# Nanobody mutants against a Bursaphelenchus UBC core domain-containing protein

Target, the UBC core domain-containing protein: MDIPCGTIPNESPSIASSRLLAEANFLKENPIEDCEAFPQFDDIMKWTAVVRGPKGSYYEGGTFFFEMHFSKDYPHIPPLLVFLTRIYHPRINVKGEIDLPMLNQLTWNPCGTVGDVLKGVRALLMEKIEEDDDKQEETIAREWTKRFAC

Starting nanobody, numbered sequentially along the chain: DVQLVESGGGLVQPGGSLRLSCAASGRTVRHYIMGWFRQAPGKAREFVVAIDWTGYTEDAVSLEGRFTISRDNAKNTVYLQINSLRPEDTAVYYCASDNFGGYDEFPDEDSYKYWGQGTLVTVSS

Here is the predicted structure of the unmutated complex.
Amino acid sequence: MDIPCGTIPNESPSIASSRLLAEANFLKENPIEDCEAFPQFDDIMKWTAVVRGPKGSYYEGGTFFFEMHFSKDYPHIPPLLVFLTRIYHPRINVKGEIDLPMLNQLTWNPCGTVGDVLKGVRALLMEKIEEDDDKQEETIAREWTKRFAC
Amino acid sequence: DVQLVESGGGLVQPGGSLRLSCAASGRTVRHYIMGWFRQAPGKAREFVVAIDWTGYTEDAVSLEGRFTISRDNAKNTVYLQINSLRPEDTAVYYCASDNFGGYDEFPDEDSYKYWGQGTLVTVSS
């Protein structure tokens, strides 16, 4: 056994890592239509996800990439999501940070899965934008989808 | 096209406060990134603070939180509140807008397509 100078390695898999490995295998065997997510090559705690814009939404025809960042306390603490593909949505800011209610730490369900999160993001893109100026928001969202997500 | 007109500049004493206004026309400020920049005499224009359509804001760390952006959608106007004014805050302050210009950079002035003519703030003892 090679012992690094000055340290004892932590070789025990975490509950988070074990859970995420199981979820990755489950998604591989049970793909979700129009959604994909997988661990990045060298980090089980950091995933790449893809959601296709739902038919009938302002995002139709778009392909949206985001990262999911998991902490050592997953699944008790939800993942952090950061959009990589530029998108105009009232709940997604310029840095790609998403305001998705199921990801609120106080109400997050630890039985929730990456698959549930993917479905939640897609459902957010299906939501109707209600307001007198939603036609302006529709126009901007469609223009950004065409420009950045196609 | 979008037109931006700044107002509220003037002469103020150190330690004072000032609120600048940026009236927009042509588009609503609600849907776009709106930013404030400033240019001191003999210096390059620098980022001050910006706000996006969600209300997310980012300011220049060197300004120590003394500059706050806000938005009034009913008046189609953004504001810059400047507190604890210092002589080095003397500059022309510019309002800027564009949610299509910047790919990754809130503070990058090349991300903004529409600019006002500026309003002068002078801080003197």
């Amino acid at each position: 056994m090679d012992i690094p100078c000055g340290t004892i390695p932590n070789e025990s898999p975490s509950i988070a890592s074990s859970r995420l490995l199981a979820e990755a295998n489950f998604l591989k065997e049970n793909p979700i239509e129009d959604c994909e997510a997988f661990p990045q090559f060298d980090d089980i705690m950091k995933w790449t996800a893809v959601v296709r814009g739902p038919k009938g939404s302002y995002y139709e025809g778009g392909t949206f990439f985001f990262e999911m960042h998991f902490s050592k306390d997953y699944p008790h603490i939800p993942p952090l999501l950061v959009f990589l593909t530029r998108i105009y949505h009232p709940r997604i800011n310029v840095k790609g940070e998403i305001d998705l209610p199921m990801l609120n730490q106080l109400t997050w369900n630890p039985c929730g899965t990456v698959g549930d999160v993917l479905k939640g993001v897609r459902a957010l893109l299906m939501e109707k934008i209600e307001e007198d100026d939603d036609k302006q928001e529709e126009t901007i969202a469609r223009e950004w989808t065409k420009r950045f997500a196609c | 096209d979008v037109q931006l007109v700044e107002s509220g500049g003037g002469l103020v004493q150190p330690g004072g406060s000032l609120r600048l206004s940026c009236a927009a026309s042509g588009r609503t400020v609600r849907h776009y990134i709106m930013g404030w920049f400033r240019q001191a005499p003999g210096k390059a224009r620098e980022f001050v603070v910006a706000i996006d359509w969600t209300g997310y804001t980012e300011d220049a760390v060197s300004l120590e939180g003394r500059f706050t952006i806000s938005r009034d959608n009913a008046k189609n106007t953004v504001y810059l509140q400047i507190n604890s004014l210092r002589p080095e805050d003397t500059a022309v302050y510019y309002c800027a807008s564009d949610n299509f210009g910047g790919y990754d950079e809130f503070p990058d002035e090349d991300s903004y397509k529409y600019w006002g003519q500026g309003t002068l703030v002078t801080v003197s003892s």

All structures and binding effects were computed, not measured.

## Mutant 1

The changes were His31→Phe (CDR1), Glu58→Leu (CDR2) and Phe106→Tyr (CDR3). His31 had hydrogen-bonded to target Tyr88 and rested against Gln136, Glu137 and Ile140. Glu58 had formed a salt bridge with target Lys95, and Phe106 had touched target Val94.

With these changes, predicted affinity fell below that of the starting reference. Tyr106 still met Val94, but Phe31 lost the hydrogen bond and Leu58 the salt bridge. Replacing polar partners with hydrocarbon was the likely cost.

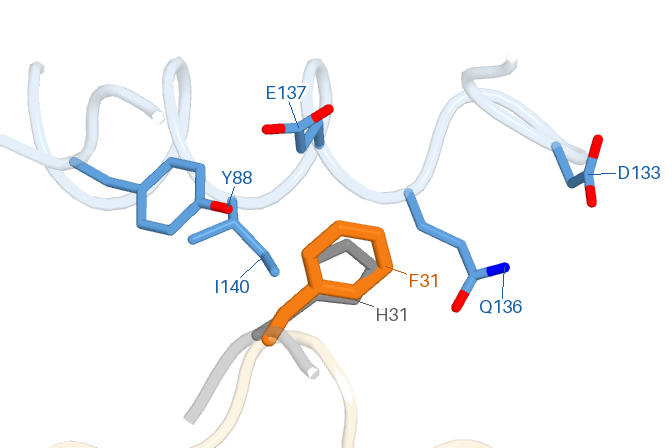
His31→Phe near Tyr88, Gln136, Glu137 and Ile140, with the old side chain gray, the new one orange and target residues blue. These views use one predicted model apiece and draw its polar contacts as dashes; the text follows the consensus of the predictions, so the two can differ.

## Mutant 2

CDR3 received Phe100→Gly, Tyr103→Glu and Pro107→Ser. Phe100 had lain against target Arg147, Tyr103 had grazed target Arg86, and Pro107 had no lasting contact.

This set left the nanobody a stronger predicted binder, and the mutant became the reference. The Gly100 backbone hydrogen-bonded to target Trp144, Glu103 formed a salt bridge with Arg86, and Ser107 stayed clear. Removing the ring at 100 may have let the backbone approach, though no change was isolated.

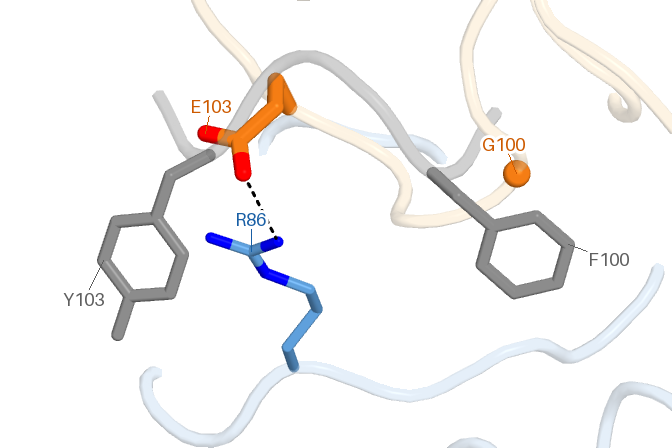
Phe100→Gly and Tyr103→Glu with target Arg86, the old binder overlaid on the new pose.

## Mutant 3

Asp52→Ala and Glu58→Arg altered CDR2. Asp52 had nestled against target Asn93 and Val94, hydrogen-bonding to the Val94 backbone, while Glu58 had paired with Lys95.

Carrying both, the nanobody was predicted to bind far worse than the reference. It could not be placed reliably on the target. Alanine's side chain cannot accept a hydrogen bond, and arginine would face a like charge, so either could have been responsible.

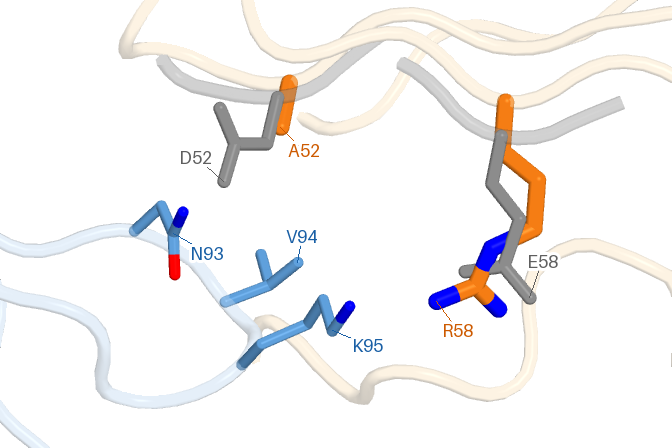
Asp52→Ala and Glu58→Arg with target Asn93, Val94 and Lys95.

## Mutant 4

Tyr32→Ala (CDR1) was combined with Gly100→Ala. Tyr32 had covered target Ile140, and Gly100 had bonded to Trp144.

Given these changes, the expected binding was diminished. Ala100 kept the backbone hydrogen bond, whereas Ala32 no longer reached the target. Uncovering the hydrophobic Ile140 was the more visible explanation.

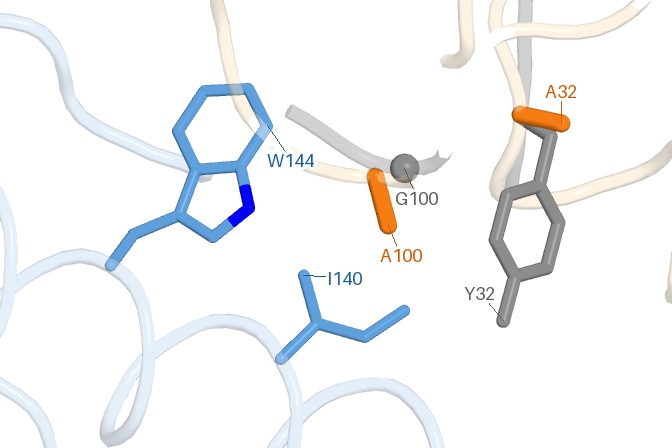
Gly100→Ala and Tyr32→Ala with target Ile140 and Trp144.

## Mutant 5

This mutant carried Asp52→Asn, Thr54→Ala (CDR2) and Asp104→Ser (CDR3). Asp52 had held the target's Val94 backbone, and Thr54 had touched target Ile92 and Asn93. Asp104 had met Val94 and made a backbone hydrogen bond with Lys95.

Introducing the three sharply decreased predicted affinity. No dependable binding mode emerged. Asparagine keeps aspartate's shape without its charge, so charge at 52 may have mattered, but the other changes could also explain the loss.

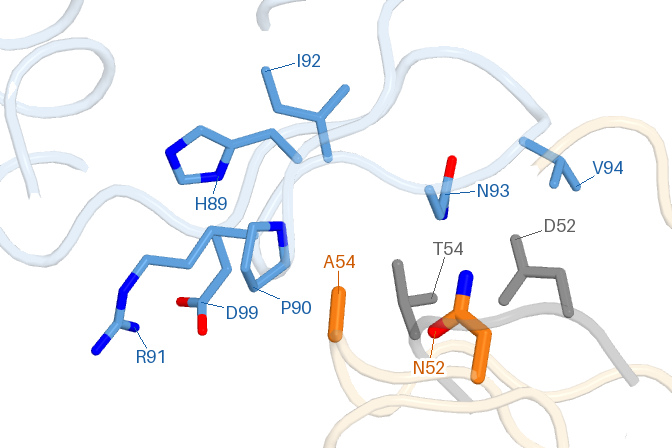
Thr54→Ala and Asp52→Asn beside the target loop from His89 to Val94.

## Mutant 6

The changes were Thr54→Ser and Glu103→Met. Thr54 had contacted target Ile92 and Asn93, and Glu103 had been salt-bridged to target Arg86.

Modelled binding improved, and this mutant became the reference. Ser54 stayed against Asn93, while Met103 only brushed Arg86 and Val94. The binder's Asp104 took over the salt bridge, suggesting that Arg86 did not need its acidic partner at 103. The contacts did not clearly explain the gain.

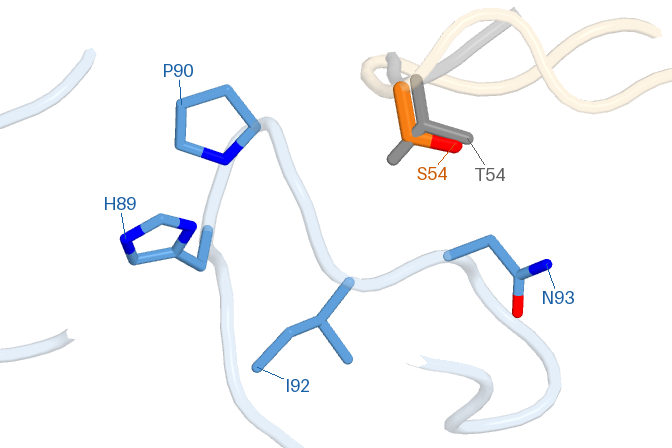
Thr54→Ser with target His89, Pro90, Ile92 and Asn93.

## Mutant 7

Ile33→Val (CDR1) accompanied Asp52→Ser and Tyr56→Gln (CDR2). Ile33 had skimmed target Val94, Asp52 had bonded to its backbone, and Tyr56 had stretched across target Asn93, Val94 and Lys95.

With this trio, predicted affinity fell steeply. The binder's position became uncertain. A shorter side chain at 52 and the missing ring at 56 probably loosened CDR2's hold on this loop.

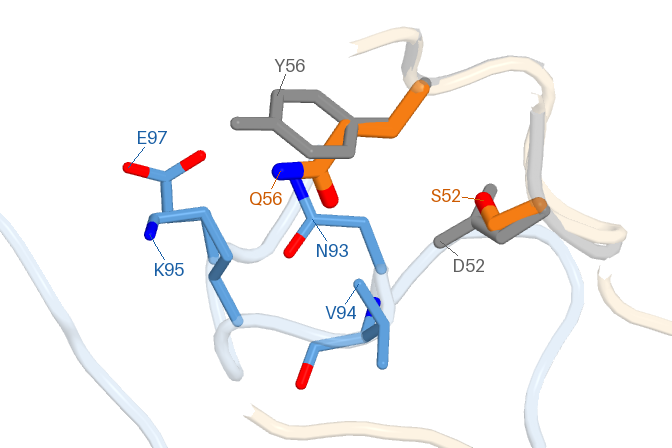
Tyr56→Gln and Asp52→Ser overlaid on the reference pose, with target Asn93, Val94, Lys95 and Glu97.

## Mutant 8

CDR3 received Gly101→Ile, Asp104→Gly and Phe106→Tyr. Gly101 had engaged target Arg86 through a backbone hydrogen bond, and Asp104 through a salt bridge. Phe106 had touched Val94.

These changes left the nanobody a much weaker predicted binder. Ile101 lay against target Arg147, the binder's Gly102 took up the backbone bond to Arg86, and Tyr106 remained on Val94. The lost salt bridge and a loop rearranged around isoleucine were both plausible causes.

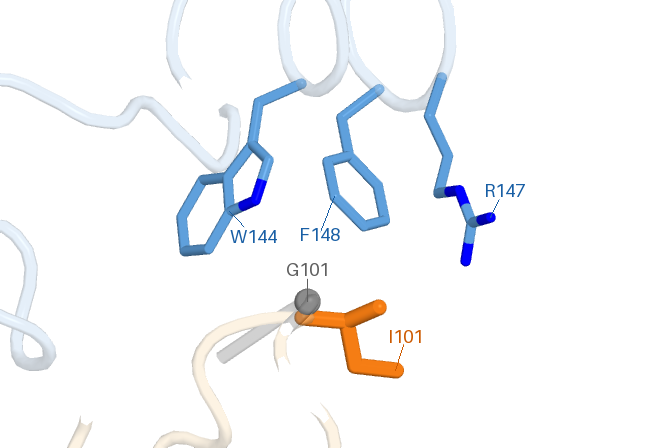
Gly101→Ile with target Trp144, Arg147 and Phe148.

## Mutant 9

Arg30→Lys (CDR1) was paired with Ser54→Gly. Arg30 had only light contact with target Tyr88 and Glu131, while Ser54 had sat against Asn93.

Carrying this pair, the nanobody bound worse than the reference in the model. Lys30 grazed Glu131, and Gly54 lost Asn93, merely skimming target Pro90. A new salt bridge between binder Glu105 and target Lys95 did not compensate. Position 54 may have needed a small side chain to stay against the loop.

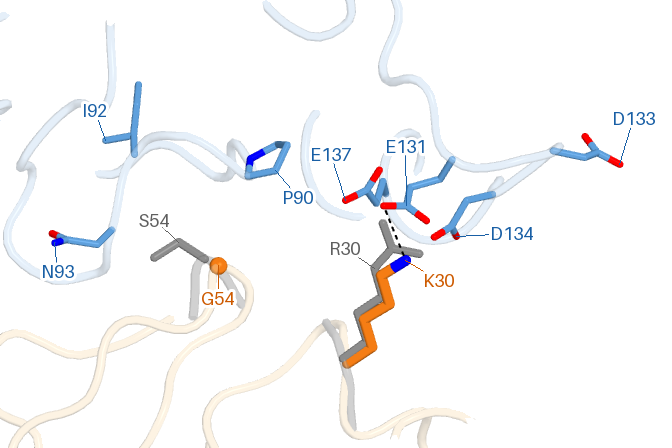
Arg30→Lys and Ser54→Gly with target Pro90, Asn93, Glu131 and nearby residues.

## Mutant 10

The changes were Gly100→Asn, Gly101→Lys and Met103→Tyr. The glycine backbones had bonded to target Trp144 and Arg86, respectively, and Met103 had brushed Arg86 and Val94.

Given this set, the model expected diminished binding. Asn100 lost the Trp144 bond, and Tyr103 met target Phe148. Lys101 made a backbone hydrogen bond with target Arg147 but brought a positive charge close to it, and the binder's Asp104 lost its salt bridge. Repulsion and a displaced loop probably outweighed the new contacts.

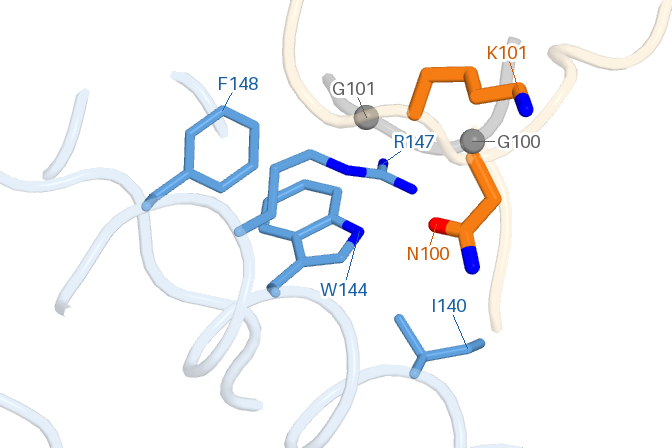
Gly101→Lys and Gly100→Asn with target Ile140, Trp144, Arg147 and Phe148.

## Mutant 11

This mutant combined Arg30→Tyr, Trp53→Tyr (CDR2) and Gly102→Ala (CDR3). Arg30 and Gly102 had made only glancing contacts. Trp53 had fitted against target Tyr88, Val94 and Trp144 and hydrogen-bonded to the backbones of His89 and Ile92.

Introducing these changes greatly decreased predicted affinity. The model found no convincing placement. Trp53 was the leading suspect, since tyrosine offers a smaller ring and a differently placed hydrogen-bond donor.

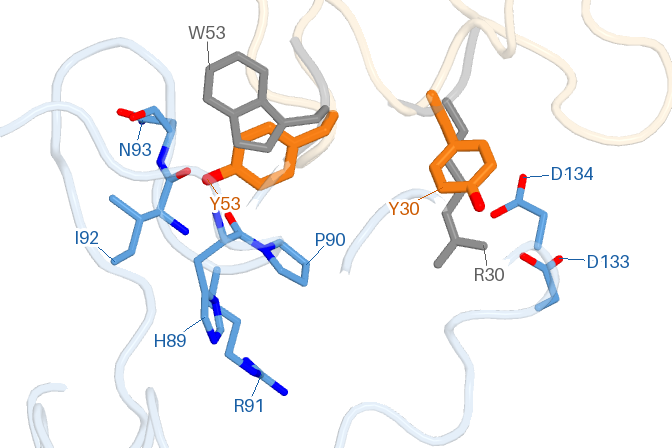
Trp53→Tyr and Arg30→Tyr overlaid on the reference pose, with target His89 to Asn93, Asp133 and Asp134.

## Mutant 12

Glu58→Trp came with Gly100→Phe, which restored the starting residue. Glu58 had paired with target Lys95, and Gly100 with Trp144.

Predicted binding worsened greatly. Trp58 met Val94 but gave up the salt bridge. Phe100 pressed against Ile140 and Trp144, its backbone bonding to Arg147 instead. Hydrogen bonds from binder Thr28 to target Gln136, the His31 backbone to Tyr88, and Gly101 to Arg86 disappeared, suggesting that the added bulk disturbed the wider fit.

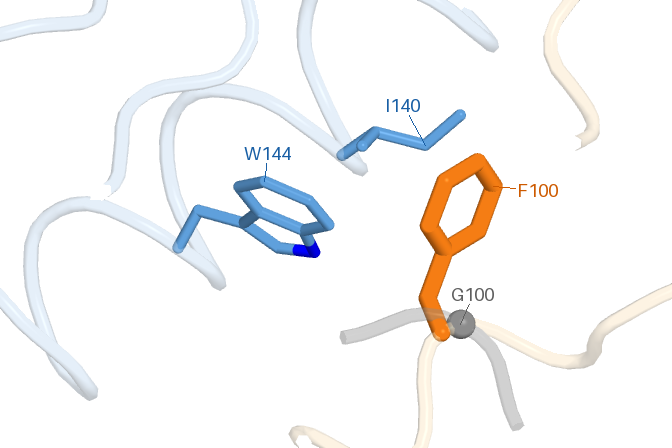
Gly100→Phe with target Ile140 and Trp144.

## Mutant 13

The changes were Tyr32→Phe, Ile33→Leu and Gly101→Ala. Tyr32 had covered target Ile140, Ile33 had skimmed Val94, and Gly101 had bonded to Arg86.

Despite their modest size, these changes made predicted affinity fall a long way. Phe32 kept Ile140, and Leu33 lost touch with the target. Like lysine before it, Ala101 bonded through its backbone to Arg147, leaving Arg86 to the binder's Gly102 and Asp104. Glycine at 101 may have permitted a better loop shape, though the contacts hardly explained so large a drop.

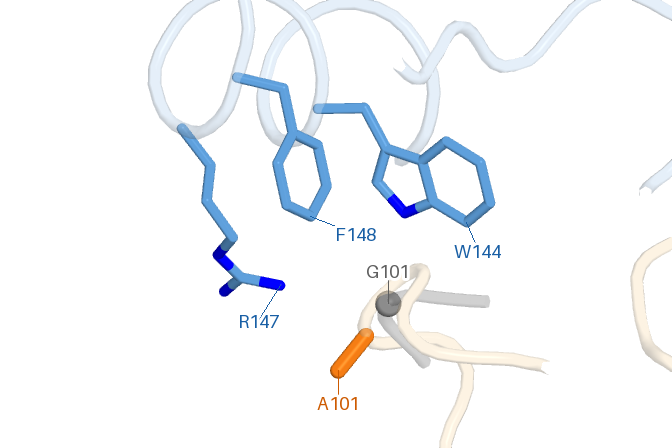
Gly101→Ala with target Trp144, Arg147 and Phe148.

## Mutant 14

Asp52→Gln was combined with Gly100→Phe. Asp52 had bonded to the target's Val94 backbone, and Gly100 to Trp144.

The pair left the nanobody a far weaker predicted binder. Its placement was unreliable, as in every mutant that replaced Asp52. Because Phe100 had allowed a defined complex in mutant 12, the longer, neutral glutamine was the likelier cause.

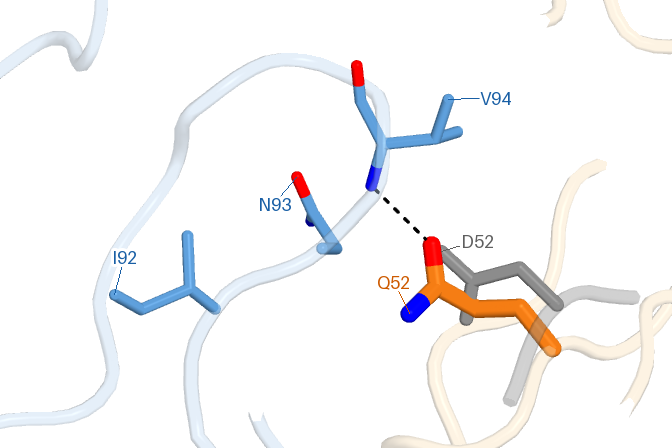
Asp52→Gln with target Ile92, Asn93 and Val94.

## Mutant 15

This mutant carried Tyr32→Glu, Ile33→Pro and Glu58→Ala. The old residues had covered target Ile140, grazed Val94 and paired with Lys95, respectively.

Carrying these, the nanobody was predicted to bind much worse than the reference. Glu32 scarcely reached Ile140, Pro33 and Ala58 made no lasting contact, and Gly100 and Gly101 lost their hydrogen bonds. Glutamate probably suited the hydrophobic Ile140 poorly, and proline may have distorted the backbone.

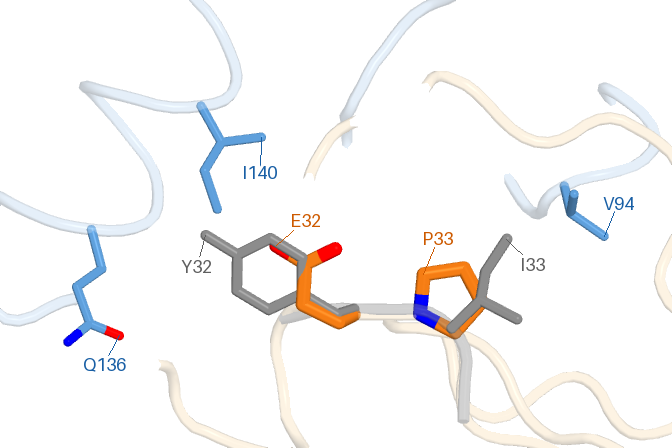
Tyr32→Glu and Ile33→Pro with target Val94, Gln136 and Ile140.

## Final design and what the target favors

Mutant 6 was the best overall, carrying Thr54→Ser, Phe100→Gly, Tyr103→Met and Pro107→Ser relative to the start. Its predicted binding was far better than the starting nanobody's, and its interface was modelled with confidence.

Final sequence: DVQLVESGGGLVQPGGSLRLSCAASGRTVRHYIMGWFRQAPGKAREFVVAIDWSGYTEDAVSLEGRFTISRDNAKNTVYLQINSLRPEDTAVYYCASDNGGGMDEFSDEDSYKYWGQGTLVTVSS

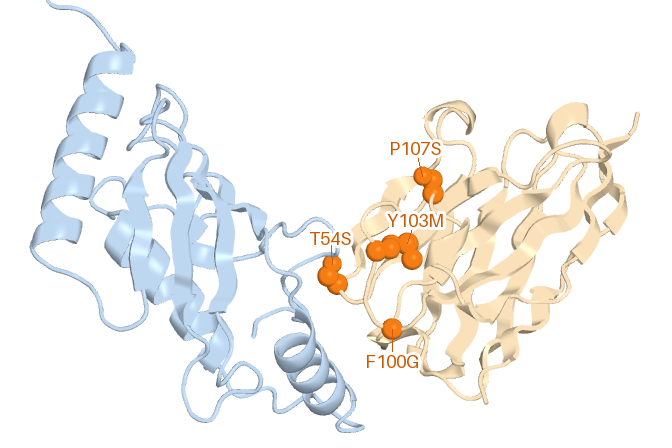
The final complex, target pale blue and binder pale orange, with side chains that differ from the start as orange spheres.

Changes always came in groups, so preferences at single positions remained inferences. Against the target loop from Tyr88 to Lys95, the predictions favored a short acid at binder position 52 and tryptophan at 53, both bonding to the target backbone. They also favored a small hydroxyl side chain at 54, aromatic rings at 56 and 106 over Val94, and glutamate at 58 opposite Lys95.

In CDR1, they favored polar Thr28 and His31 for hydrogen bonds to target Gln136, Tyr88 and Asp134, with tyrosine at 32 covering Ile140. In CDR3, they favored glycines at 100 and 101, whose backbones reached target Trp144 and Arg86, and an acid at 104 to pair with Arg86.

The predictions argued against replacing Asp52 or Trp53, removing the charge at 58 or the ring at 32, adding side chains at 100 or 101, and placing a positive charge beside target Arg147.